# Editing a minibinder against bacterial PBS lyase

The target is a bacterial PBS lyase: MLEKEQAELVAVIADFLEMGHVENIMAMFKQDPALYALSGELLRDERFMVRMGMAVLFEEMMAIRPQEVPLAIPALLPLLAEETPWWRGEAVNLLGIIDTPEALAHLKPLADDPEPQIREMVADILAVS

The starting minibinder is: SEEEKRRRRARNLARRLVFLLHEIGDPGFVREAAREILAADKPFLDAPGVDQEEVLDAVDEYDAEYRREEREADEEDDQ

A model of the two together, with the target as the first chain:
């Protein structure tokens, strides 16, 4: 996918998520699981409603296509290294939804995160898993 | 358990709302601001395992924690 075409696709997906049209995006991801690679860009959107829509998308997709959702993991890892805690927290949340051994292994180092609320998020996720 | 996972989702959502509300300004009435955000997106409220009152109760709790942690960080910088 060309970078320009990818940016346009990310923008369309983000707009739909902000509007709450998660079902349309679910249909897209079912048909083309390679779209999980866009999860990092989508999660970086400044609009909180887009980030909330991503969480709803992942919860819904885990219910119907759990084997495909882990395709997002590589795209989420760079956000775990972000300086701003709320970016790290968004990625922690999605990895906790995925809940596979691989996803949880990436969360374990953040048990020592400098932000207390990130440490608590990780502890809560690992305790339930 | 599914109940533990539901509670985890509510707590994580509450922490993310507290992060947001502190990012965009001075959240004088955090619970009510969070309620308005949650009410604005029906598909978000329809997500499995979301209980709005449970999320809002957690928002109050985590907002208090957030403010305490900021005071402690400021005191360390002053030393």

None of these binders has been made or tested, so all structures and outcomes are computed predictions.

## Trial 1: N12R

My read on N12R is a predicted loss in affinity. Binder N12, on helix 1, rests against target M121. Arginine is longer and charged, so it may fit poorly in a space that suits a small amide, though the variant cannot be placed reliably. The starting design remains the parent sequence.

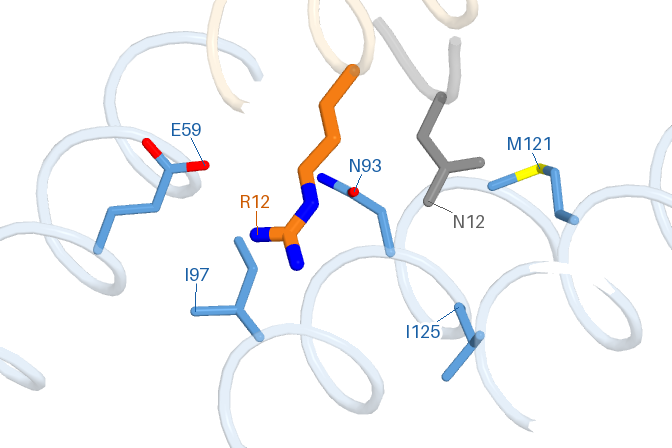
N12R near target N93, M121 and I125, with the old side chain gray, the new one orange and target residues blue. These views use one predicted model apiece and draw its polar contacts as dashes; some don't hold up in repeat predictions, and the text doesn't count them.

## Trial 2: R16L

For R16L, predicted binding is about unchanged from the parent sequence. Binder R16, on helix 1, contacts target F48, E90 and N93 and forms a salt bridge with E90. Leucine might offset the missing charge with nonpolar packing, but its position is too uncertain to confirm this. The edit is not kept.

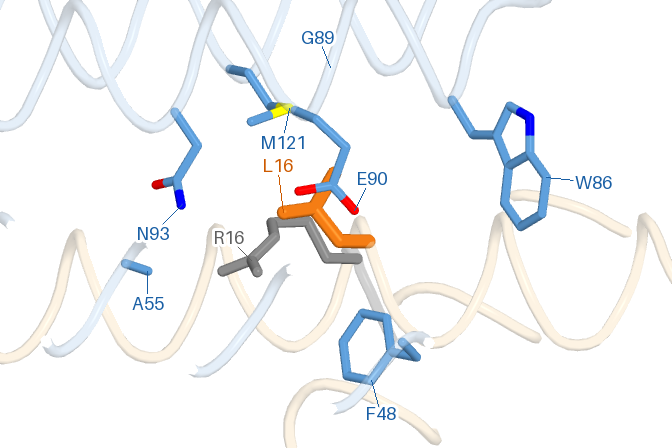
R16L among target F48, E90 and N93.

## Trial 3: R15N

Taken alone, the R15N variant is expected to bind less tightly than the parent sequence. Binder R15, on helix 1, lies against target Q117, E120 and M121, with salt bridges to E120 and D124. No dependable pose emerges for asparagine, which is neutral and probably too short to span this patch. R15 stays.

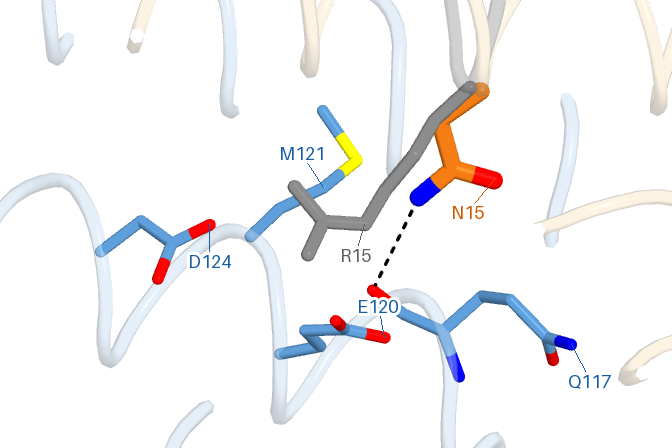
R15N beside target Q117, E120, M121 and D124.

## Trial 4: R15K

Next is R15K, and the prediction is reduced binding. Lysine preserves the positive charge facing target E120 and D124, so charge alone seems insufficient. Arginine's longer reach and flat guanidinium group may matter, although lysine's contacts are unresolved. The parent sequence stands.

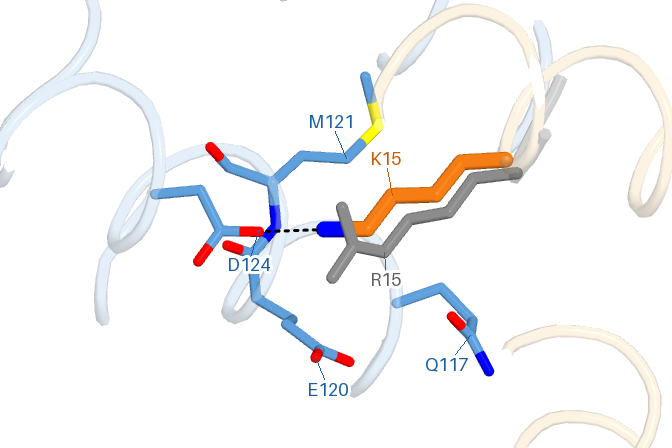
R15K with target Q117, E120, M121 and D124.

## Trial 5: E23F

On its own, E23F appears to disfavor binding in the prediction. Binder E23, on helix 1, touches target W86. Phenylalanine could in principle stack against tryptophan, but the variant has no trustworthy pose, leaving the loss unexplained. The edit is dropped.

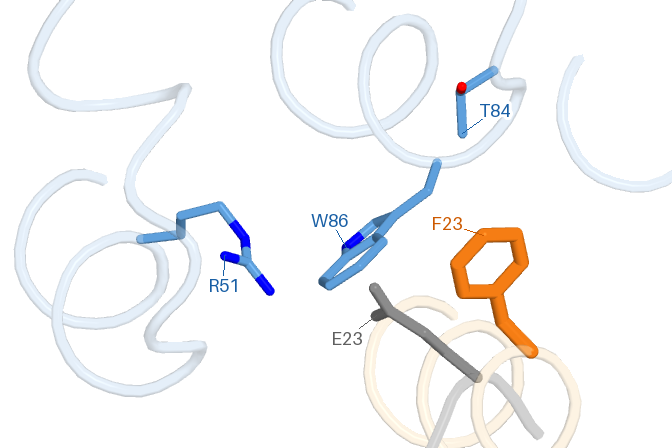
E23F near target R51, T84 and W86.

## Trial 6: R15Y

I read R15Y as a loss in predicted affinity. Tyrosine offers a flat surface but cannot form salt bridges with target E120 and D124, and its placement is uncertain. Together with asparagine and lysine, it suggests that this site prefers arginine's combination of shape and charge. R15 is retained.

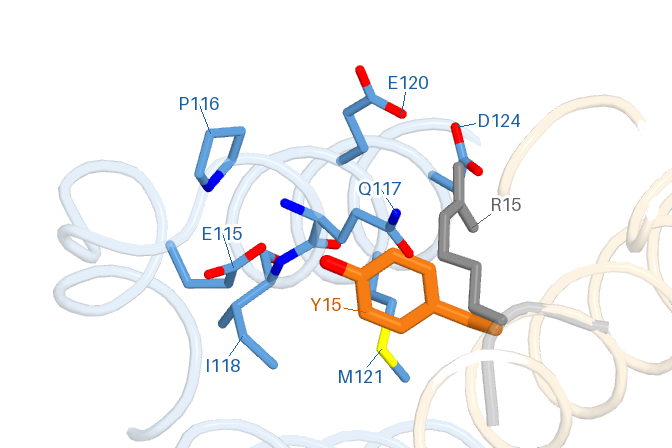
R15Y laid onto the earlier design's pose, beside target Q117, E120, M121 and D124.

## Trial 7: R16W

For R16W, the computed call is weaker binding than the parent sequence. Tryptophan gives up the charge that pairs with target E90. Since leucine is tolerated, the rigid bulk is a likelier problem than lost charge alone, though no reliable structure shows this. The edit is set aside.

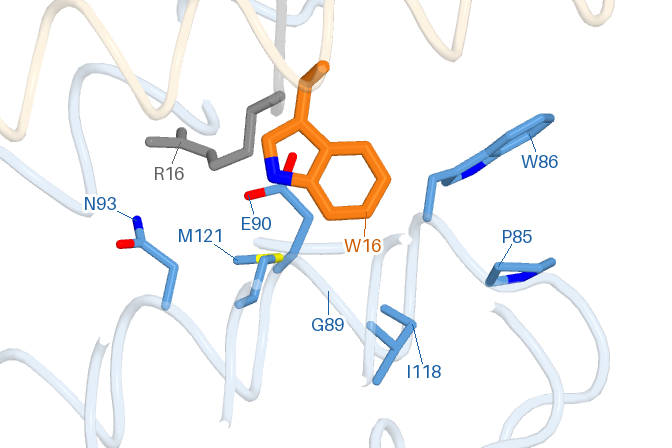
R16W among target W86, E90, N93 and M121.

## Trial 8: R16A

By itself, the R16A variant is predicted to bind less tightly than the parent sequence. Its pose is unresolved, but alanine removes most of the side chain that meets target F48, E90 and N93. The contrast with leucine suggests that this space needs adequate filling. R16 stays.

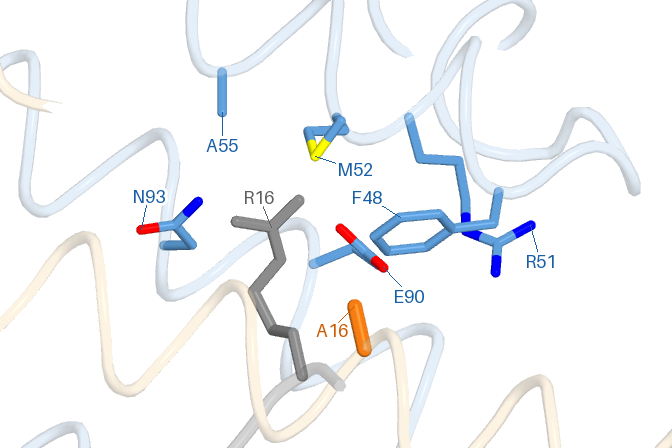
R16A near target F48, E90 and N93.

## Trial 9: R9D

Turning to R9D, the prediction is little effect on binding. Binder R9, on helix 1, forms a salt bridge with target E59, whereas aspartate puts like charges together. Binder K5 also loses its salt bridge to target D99, and binder R8 its hydrogen bond to the target G96 backbone. New packing of binder R8, L20 and I37 against target V128, W86 and F48, respectively, may compensate. The edit is not carried forward.

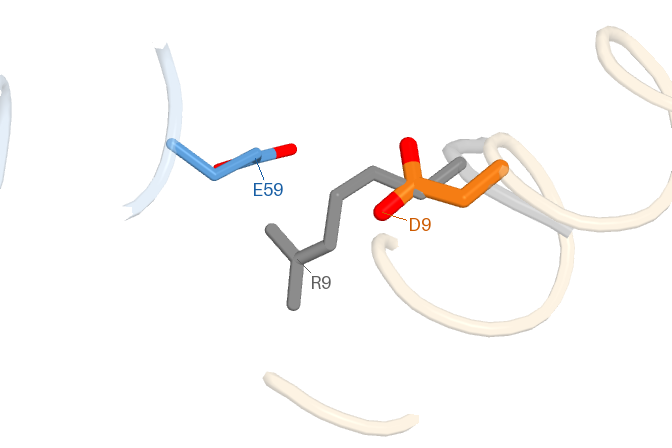
R9D opposite target E59.

## Trial 10: E69A

Taken on its own, E69A appears neutral for predicted binding. Binder E69, on helix 3, rests on target P116 but sits near the like charge of target E115. Alanine removes that repulsion and most of the packing, effects that may cancel. Binder L20 and I37 gain contact with target W86 and F48, respectively, without clear benefit. The parent sequence is unchanged.

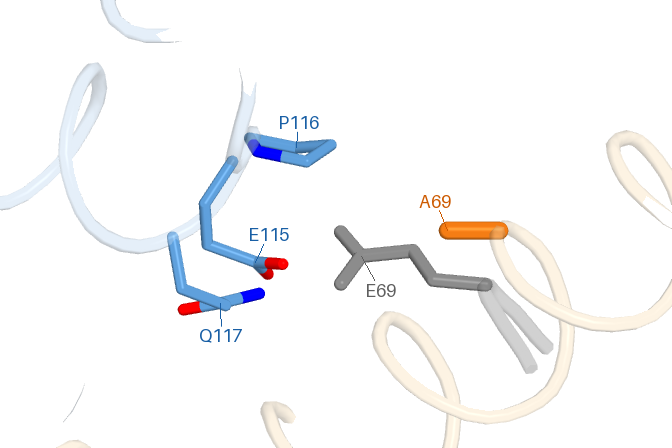
E69A beside target E115, P116 and Q117.

## Trial 11: P48L

My read on P48L is a large gain in predicted affinity. Binder P48, on helix 2, makes no lasting target contact, while leucine packs against target V56 and E59. It probably helps by covering nonpolar surface, and replacing proline may also steady the helix by restoring a backbone hydrogen bond donor.

Elsewhere, binder R16, L20 and I37 gain packing with target M121, W86 and F48, respectively. The polar links from binder K5 and R8 to target D99 and G96 disappear. Most of these shifts also accompany the neutral R9D, which points to a benefit at position 48 itself. P48L joins the parent sequence.

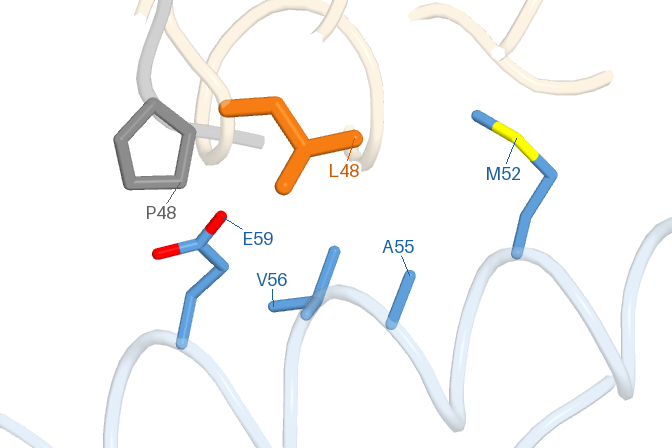
P48L near target V56 and E59, with the old binder laid onto the new pose.

## Trial 12: F19I

For F19I, predicted binding improves on the new parent sequence. On helix 1, both side chains contact target P85, W86, E115, Q117 and I118, so the partners alone do not explain the gain. The smaller, branched isoleucine may fit more comfortably. Binder V18 gains contact with target Q117, while binder R15 loses both salt bridges and binder R16 leaves target F48. F19I is carried forward.

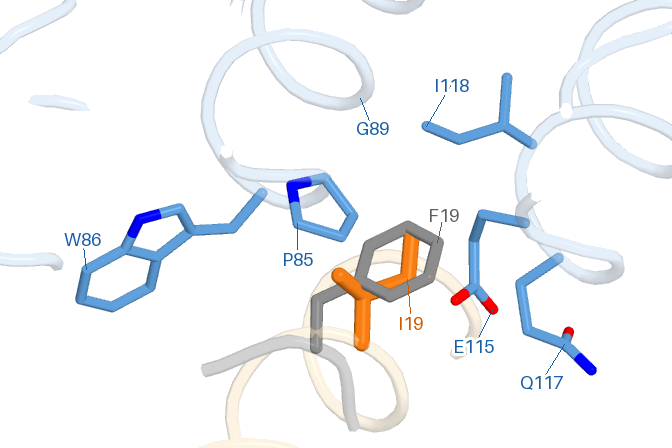
F19I among target P85, W86, E115, Q117 and I118.

## Trial 13: D41G

As a single edit, D41G is expected to give tighter binding than the parent sequence. Binder D41, on helix 2, presses against target M49 and M52, which glycine only grazes. Holding a carboxylate against methionines costs it favorable contact with water, so removing it plausibly helps. Binder I24 now meets target W86, while binder V18 and F44 lose target Q117 and V22, respectively. D41G is kept.

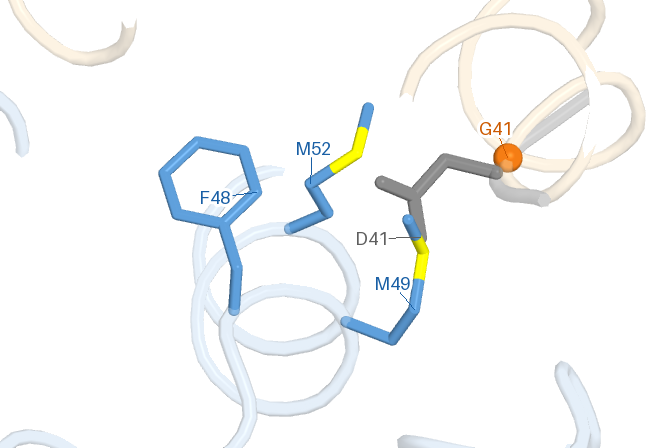
D41G beside target F48, M49 and M52.

## Trial 14: I24L

With I24L, the prediction is essentially no change in binding. Either isomer packs from helix 1 against target W86, suggesting that this contact tolerates different branching. Binder Y66 gains contact with target E115 and Q117 to no evident advantage. I24 stays.

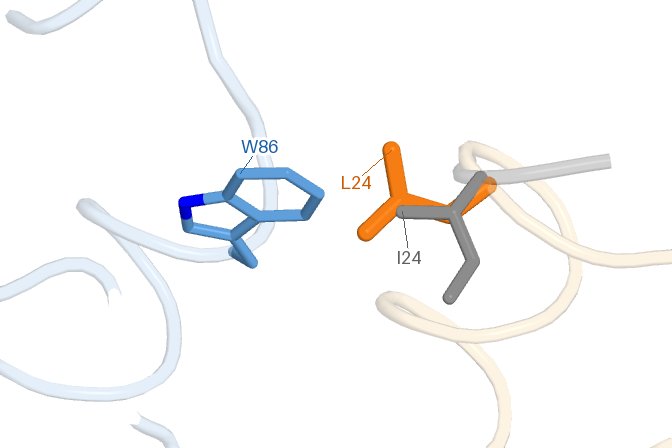
I24L next to target W86.

## Trial 15: Y66H

On its own, Y66H appears neutral for modelled binding. Binder Y66, on helix 3, only brushes target E115 and Q117, and histidine makes no persistent contact, so there is probably little to lose. Binder V18 regains target Q117. The edit is not kept.

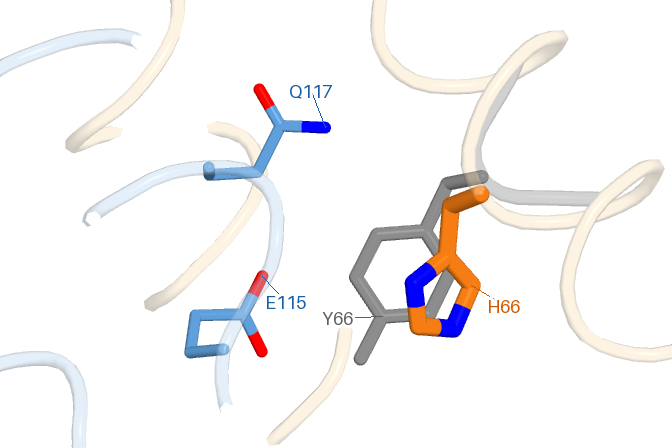
Y66H near target E115 and Q117.

## Trial 16: R16Y

I read R16Y as a large loss in predicted affinity. In the parent sequence, binder R16 contacts target E90, N93 and M121, with a salt bridge to E90. Tyrosine instead packs against target F48, W86 and E90 and hydrogen bonds to R51 and E90. Binder L13 loses target F48 and M52, although binder R15 recovers its bridge to target D124. The ring may disturb neighboring packing by more than its new bonds repay. The edit is dropped.

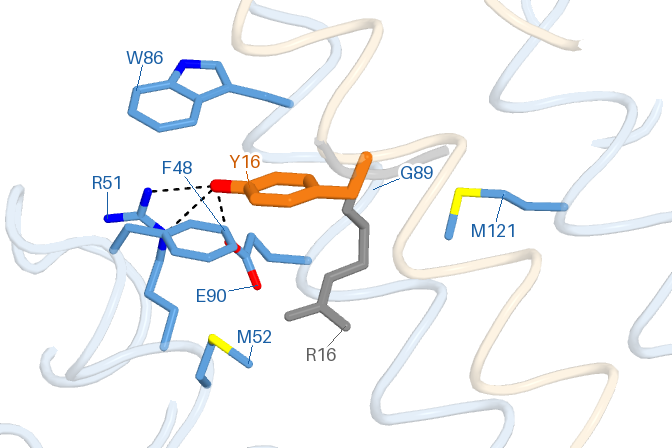
R16Y among target F48, R51, W86, E90 and M121.

## What the predictions favor

The best design combines P48L/F19I/D41G and is predicted to bind far better than the start: SEEEKRRRRARNLARRLVILLHEIGDPGFVREAAREILAAGKPFLDALGVDQEEVLDAVDEYDAEYRREEREADEEDDQ

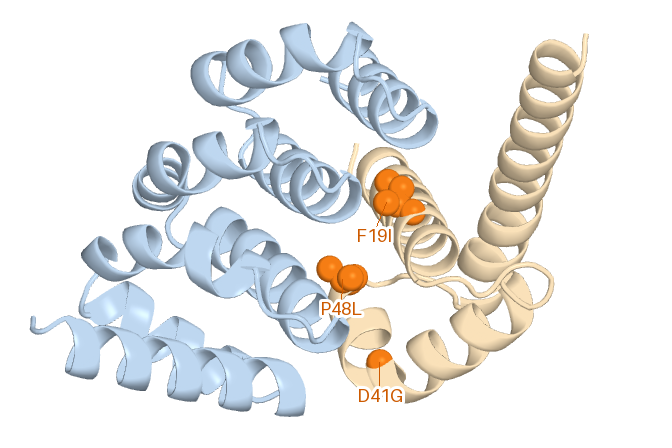
The final complex, with the target pale blue, the binder pale orange and side chains that differ from the start as orange spheres.

On binder helix 2, the predictions favor nonpolar coverage. Leucine at 48, the largest gain, meets target V56 and E59, while binder I37, F44, L45 and A47 cover the patch around target F48, M52 and V56. At binder position 41, facing methionines, glycine is preferred to aspartate.

On helix 1, binder L13, L17 and L20 gather around target F48. Near target W86, isoleucine is favored over phenylalanine at binder position 19, while isoleucine and leucine both serve at 24. Arginine is favored at binder position 15, against target Q117, E120 and M121, even though the final design lacks its salt bridges. Arginine also suits binder position 16, opposite target E90, although leucine is tolerated in the starting design.

The predictions argue against aromatics or alanine at binder position 16, asparagine, lysine or tyrosine at 15, arginine at 12 and phenylalanine at 23. Binder positions 9, 66 and 69 look more forgiving, on the evidence of one edit each.